Point mutations in a minibinder against a Chloroflexota macro domain protein

The target was the macro domain-containing protein from a Chloroflexota bacterium.

Target sequence: MKEITGNLWTYLASWVAITTNGVVKRDGSAVMGRGVALQAARRFPCLPYELGARIRQHGNRVFVFPHYRLYTLPVKHRYWEEADLDLIASSCRQLAAMVPPDQTVYLVRPGCGAGRLAWQDVRPVIAPILDDRFFIVYLPGQ

Starting binder sequence: MLTEEERSLFDEEGFVKADVPGAELSARRIEIIIRYAIEKGLPREQIRERLESLKENLPPKFRPVIERLQRELEESR

Predicted structure:
């Protein structure tokens, strides 16, 4: 697992992962919340409904959307809760198993934005799971 | 046919620009997304798969616009 400063969305020519939760609204759309998931919903206006359909069918788990070059990585069960470290670990194991050996994936610090976890607590949990295919992209000063 | 204002919503990758305000999904927004993908030259097979996936996953109220776009795609050269 490597850590770099920058903006996640400069890596759209590669694959990115966004952090998500498990709530689906009555209209079938996933609640995207804030941060990178909201930014993804703005870039991919149909994504909330596509994700919502996946969650309803398969539960709150990692999904891949190849036409967006995107993974969705659950960090919360419900959008109003803090991020769940056990869920983050489970999601990172799913992600590591899904990503092909040749593929590089860029993601933000899971659960550390709206999820309110400290990177110091998350990093030791996920660093053994995410190998050097994975780049954690963070903004300067965090 | 897309207006210049509508084209300006998209970046070089063909996705909506990050600083464009979010809006509720509409039949027109779906049409703009698909027409822009066609304009950018995405392969017909990818657009066909995209439309089929959207038809399956979006609320039924969007099915008419998706089916119209599917017919239009198959009638183009």
């Amino acid at each position: 697992m490597k850590e770099i400063t920058g903006n996640l969305w400069t890596y759209l020519a590669s694959w990115v992962a966004i952090t998500t939760n498990g709530v689906v609204k009555r209209d079938g759309s996933a609640v995207m919340g804030r941060g990178v998931a909201l930014q993804a919903a703005r870039r991919f206006p149909c994504l909330p409904y596509e994700l919502g359909a996946r969650i309803r069918q398969h539960g709150n788990r990692v999904f891949v959307f190849p036409h967006y070059r995107l993974y969705t990585l659950p960090v919360k069960h419900r959008y109003w809760e803090e991020a769940d470290l056990d869920l983050i670990a489970s999601s990172c194991r799913q992600l590591a198993a899904m990503v092909p050996p040749d593929q590089t994936v860029y993601l933000v610090r899971p659960g550390c934005g709206a999820g309110r976890l400290a990177w110091q607590d998350v990093r030791p949990v996920i660093a053994p799971i995410l190998d050097d295919r994975f780049f954690i992209v963070y903004l300067p000063g965090q | 046919m897309l207006t210049e204002e509508e084209r300006s919503l998209f970046d070089e990758e063909g996705f909506v620009k990050a600083d464009v305000p979010g809006a509720e999904l509409s039949a027109r927004r779906i049409e703009i997304i698909i027409r822009y993908a066609i304009e950018k030259g995405l392969p017909r097979e990818q657009i066909r798969e995209r439309l089929e996936s959207l038809k399956e996953n979006l609320p039924p109220k969007f099915r008419p616009v998706i089916e119209r776009l599917q017919r239009e795609l198959e009638e183009s050269r």

All structures and outcomes described here were predicted computationally, and none was tested by experiment.

1. With R29E, the binder was predicted to bind far less tightly than its parent, the starting design. R29, in the binder's second helix, had rested against target P45, whereas the mutant could not be placed reliably on the target. The shorter glutamate may have covered the proline poorly, although the charge reversal could also have contributed.

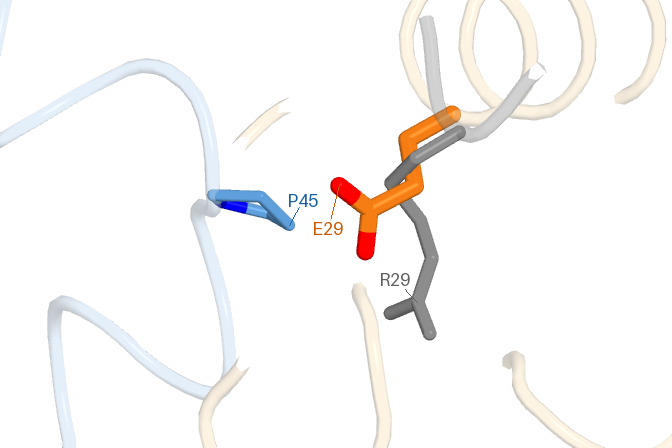
R29E beside target P45, with the old side chain in gray, the new one in orange and the target in blue. Each close-up shows one of several predicted models, with close polar atoms joined by dashes; a bond that most other predictions lack is treated as absent in the text.

2. The G22Q mutant bound more strongly than the parent in the predictions and became the new parent. The loop glycine had only grazed target R42, but glutamine packed against it, probably adding useful contact where there had been no side chain.

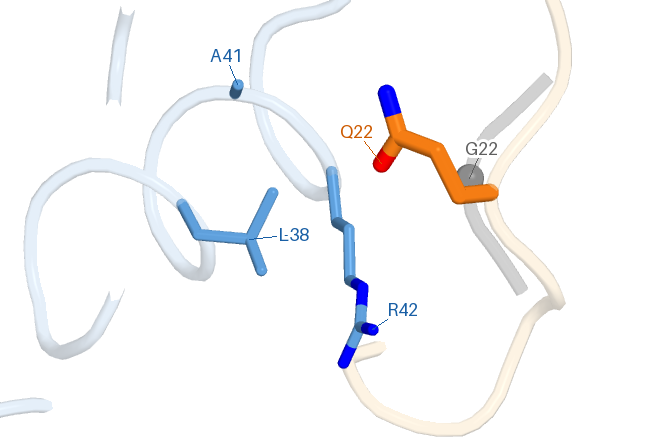
G22Q with target L38, A41 and R42.

3. For R50H, predicted binding deteriorated sharply. R50, in the binder's third helix, had formed a salt bridge with target E50 while hydrogen bonding to and packing against target H67 and Y68. Histidine, shorter and mostly neutral, presumably could not maintain this network, and no dependable binding mode emerged.

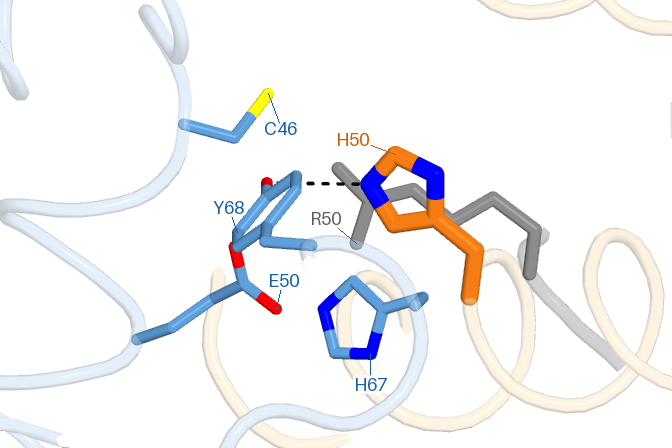
R50H with target C46, E50, H67 and Y68.

4. The binder with D11Q was a far weaker predicted hit than the parent. The loop aspartate had formed a salt bridge with target R43, and with neutral glutamine the binder's placement became uncertain. Loss of the charge may have mattered, but so might a change in the loop's shape.

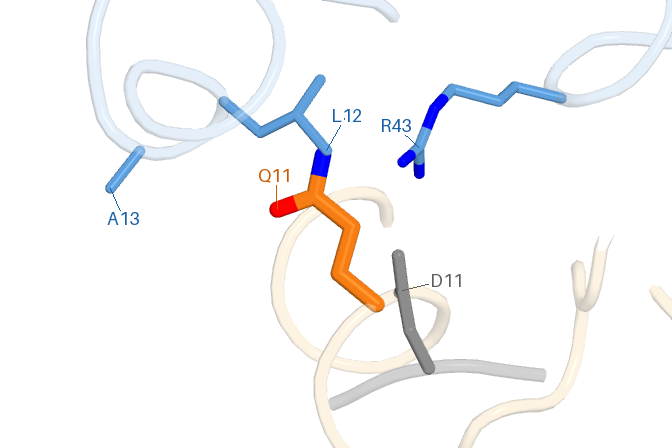
D11Q laid onto the parent's pose, with target L12, A13 and R43.

5. Modelled engagement of the target by the L54I mutant waned greatly. Both side chains packed on target C46 from the third helix, but binder R50 lost its salt bridge to target E50 and its hydrogen bond to target Y68, while binder S53 gained a hydrogen bond to E50. Branching closer to the backbone may have disturbed the neighbouring polar network.

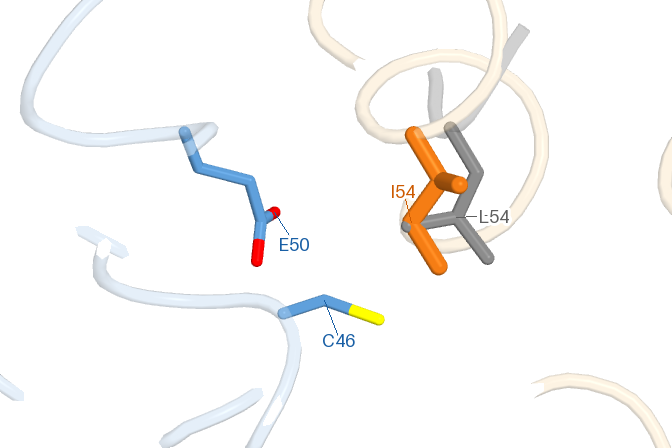
L54I with target C46 and E50.

6. With E13K, the binder appeared in the predictions to bind less tightly. The loop glutamate had formed a salt bridge with target R69, whereas lysine only brushed target A13. A positive charge was probably ill suited to a position facing arginine.

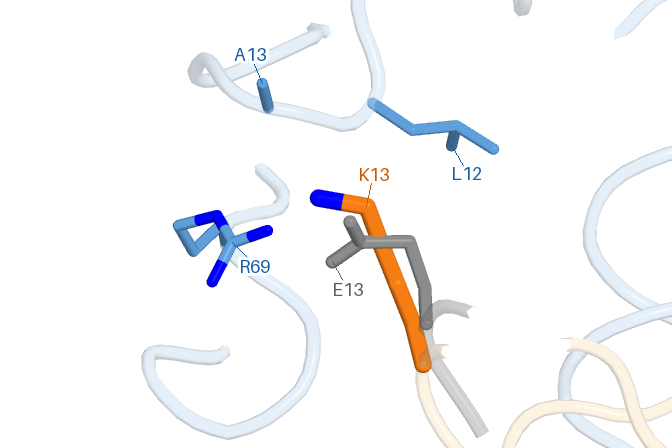
E13K with target L12, A13 and R69.

7. The V16N mutant was computed to bind far more weakly than the parent. This loop valine had packed against target R43 and P45, and its backbone had hydrogen bonded to that of R43. The mutant had no well-defined position on the target, suggesting that nonpolar packing helped to hold the two backbones together.

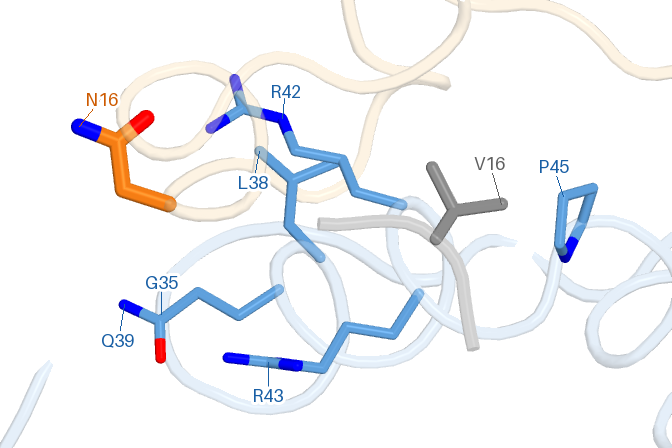
V16N laid onto the parent's pose, with nearby target residues including R42, R43 and P45.

8. For L54Y, predicted binding deteriorated. Tyrosine kept the contact with target C46, added packing on target E50 and hydrogen bonded to target Y68, and binder F15 and S53 also made new contacts. However, binder E13 lost its salt bridge to target R69, F15 its packing on target Y68, and V16 its backbone hydrogen bond to target R43. Accommodating the ring seemed to displace that binder loop.

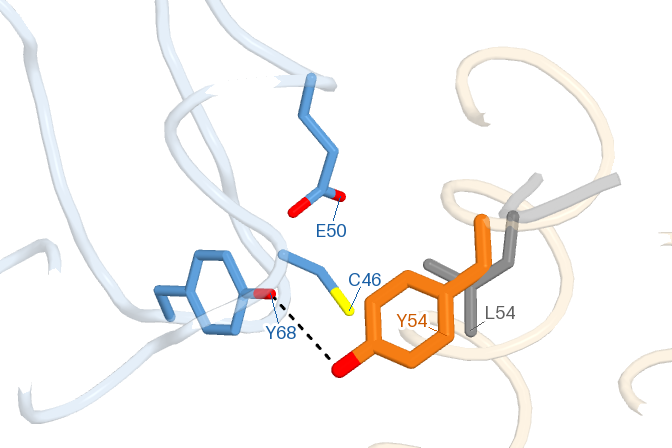
L54Y with target C46, E50 and Y68.

9. The binder with A18E was a weaker predicted hit than the parent. The loop alanine had scarcely reached target R43, whereas glutamate formed a salt bridge with it. The contacts did not explain the decline, but they showed that an added ion pair was no guarantee of improvement.

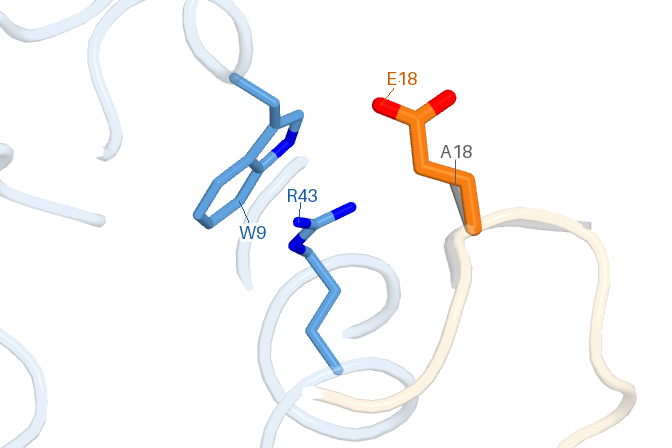
A18E with target W9 and R43.

10. Computed engagement of the target by the S53Y mutant waned. Serine, in the third helix, had made little contact with target E50, while tyrosine packed on it and hydrogen bonded to target E50 and R54. Binder V16 and Q22 also gained packing, but R50 no longer packed on target Y68, nor N57 on target A53. These losses may have outweighed the gains.

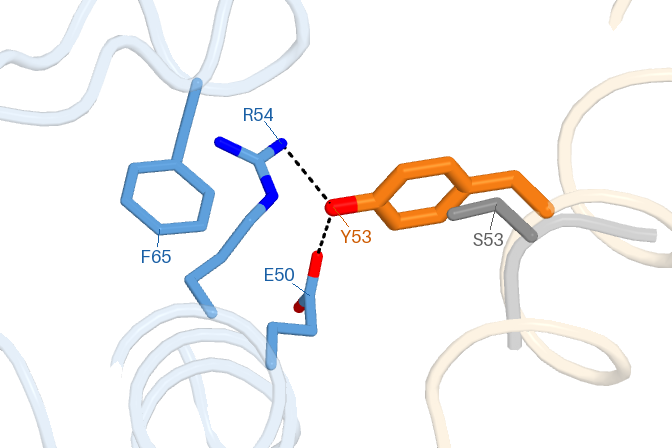
S53Y with target E50, R54 and F65.

11. With L25Y, the binder was predicted to bind far less tightly. The loop leucine had lain across target P45, C46 and Y49, and no convincing complex was obtained with tyrosine. This largely nonpolar patch probably could not accommodate a larger, more rigid side chain with a polar tip.

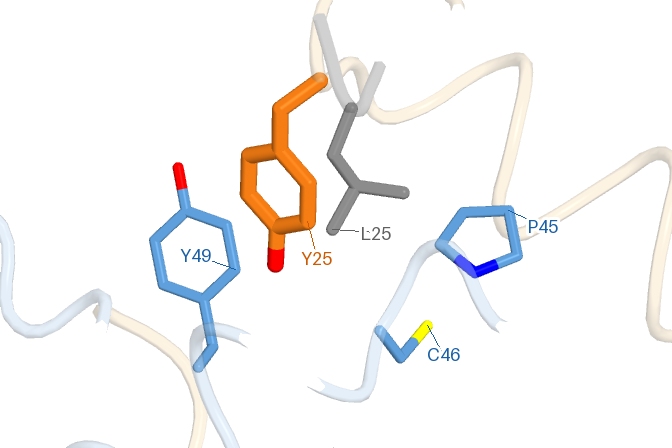
L25Y laid onto the parent's pose, with target P45, C46 and Y49.

12. The L58H mutant was expected to bind far more weakly than the parent. L58 had packed on target C46 and Y49 from the loop following the third helix, whereas the mutant's placement was unresolved. A flat, polar imidazole was presumably a poor substitute for leucine on this surface.

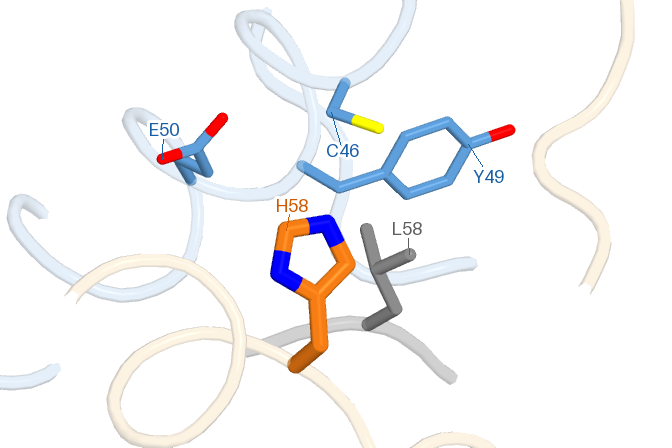
L58H with target C46, Y49 and E50.

13. For E13D, predicted binding persisted essentially unchanged, and the parent was retained. Aspartate preserved the salt bridge to target R69, and binder F15 gained packing on target H67. Together with E13K, this suggested that charge mattered more than length at this position.

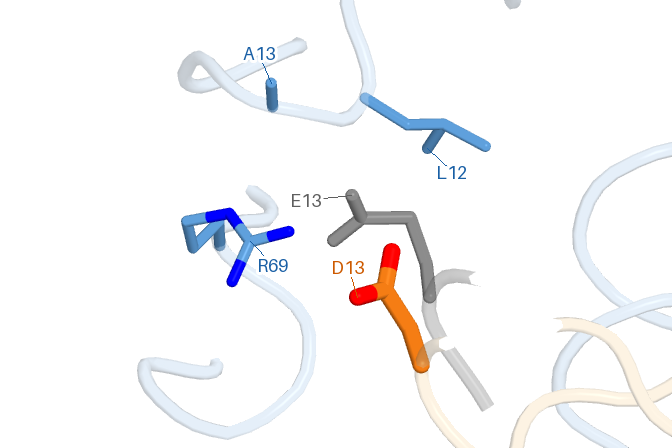
E13D with target L12, A13 and R69.

14. The binder with F15T was predicted to be a comparable hit to the parent and was not carried forward. The loop phenylalanine had packed on target F44 and Y68, while threonine packed on target R43 and F44. The aromatic ring thus seemed dispensable, perhaps because contact with F44 survived.

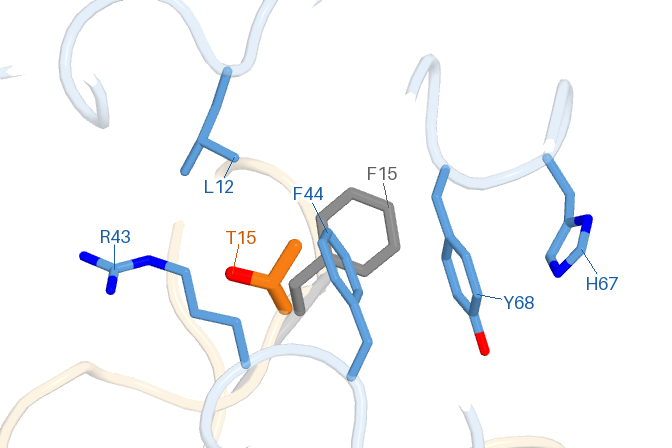
F15T with target L12, R43, F44, H67 and Y68.

15. Modelled engagement of the target by the R50K mutant fell steeply. Although lysine kept the positive charge, no reliable complex replaced the one in which arginine had linked target E50, H67 and Y68. Taken with R50H, this implied a need for the flat guanidinium group, which can pair with an acid, donate further hydrogen bonds and pack against rings at once.

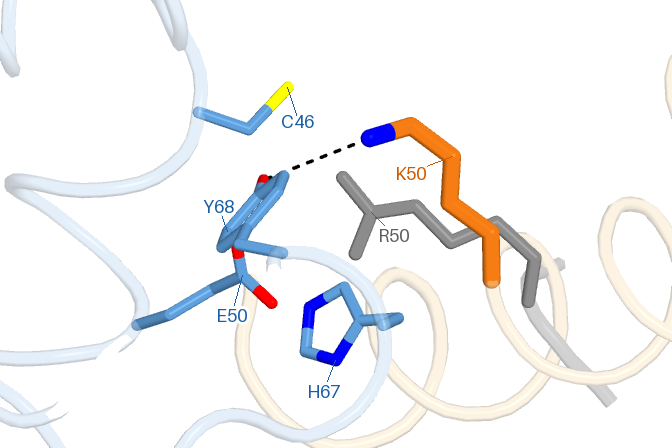
R50K with target C46, E50, H67 and Y68.

16. With I33W, the modelled binder appeared to bind far less tightly. Isoleucine had packed on target P45 from the second helix, whereas tryptophan lay against target C46 and Y68. Binder R50 lost its salt bridge to target E50 along with its hydrogen bond and packing with Y68, suggesting that the bulky indole had crowded it out.

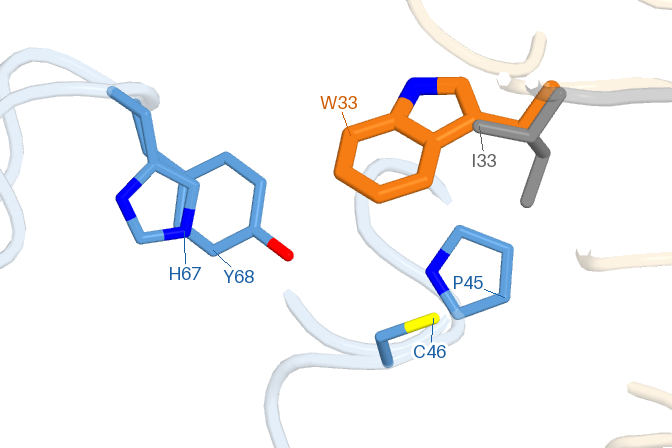
I33W with target P45, C46, H67 and Y68.

17. The A18G mutant was predicted to bind more strongly than the parent and replaced it. Alanine had grazed target R43, and glycine made only glancing contact with target R42 and R43, while binder D11 lost its salt bridge to R43. The contacts did not account for the gain, though glycine may have allowed a more favourable loop conformation.

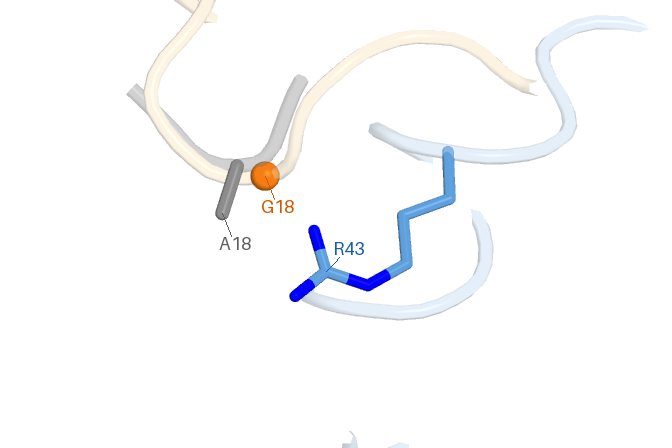
A18G with target R43.

18. For G18R, predicted binding deteriorated relative to the new parent. Glycine's light contacts gave way to an arginine with no consistent partner on the target. Binder D11 regained its salt bridge to target R43 and F15 packed on the same residue, while binder E13 lost its packing on target A13. Reduced loop freedom or repulsion from the target's arginines may have been responsible.

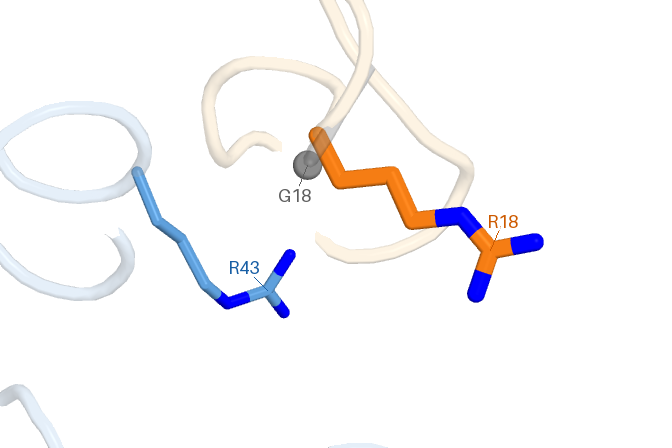
G18R with target R43.

The best design overall carried G22Q+A18G. It was predicted to bind far more strongly than the starting design, and its interface was modelled with confidence.

Final binder sequence: MLTEEERSLFDEEGFVKGDVPQAELSARRIEIIIRYAIEKGLPREQIRERLESLKENLPPKFRPVIERLQRELEESR

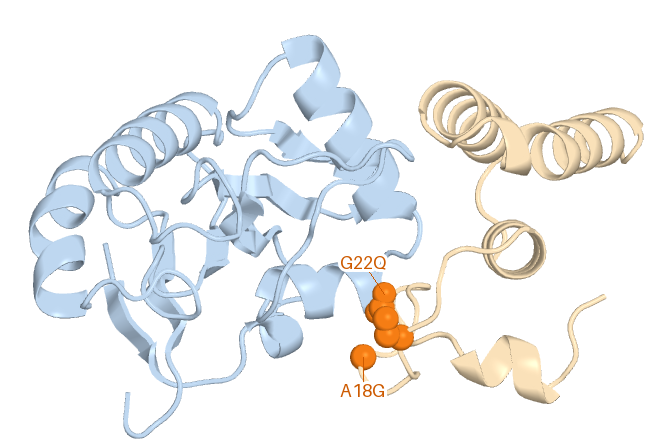
The final complex, with the target in pale blue, the binder in pale orange and the G22Q+A18G mutations as orange spheres.

The predictions favoured a binder that covered target P45, C46 and Y49 with medium-sized aliphatic side chains, namely V16, L25, I33, L54 and L58, supported by R29 against the proline. The polar or aromatic replacements tried at those aliphatic positions were all unfavourable, as was even isoleucine at position 54. The other main requirement was arginine at binder position 50, linking target E50, H67 and Y68. Neither lysine nor histidine could replace it, and mutations elsewhere that disturbed its contacts also lowered predicted binding.

Among the other loop positions, the predictions favoured an acid of either length at 13, facing target R69, glutamine at 22, against target R42, and glycine at 18 over alanine or a long charged residue. Aspartate was strongly preferred to glutamine at 11, although its salt bridge was absent from the final design, and position 15 accepted phenylalanine or threonine. The changes to avoid were charge reversals at 13 and 29 and large rings that made new contacts at the expense of existing ones.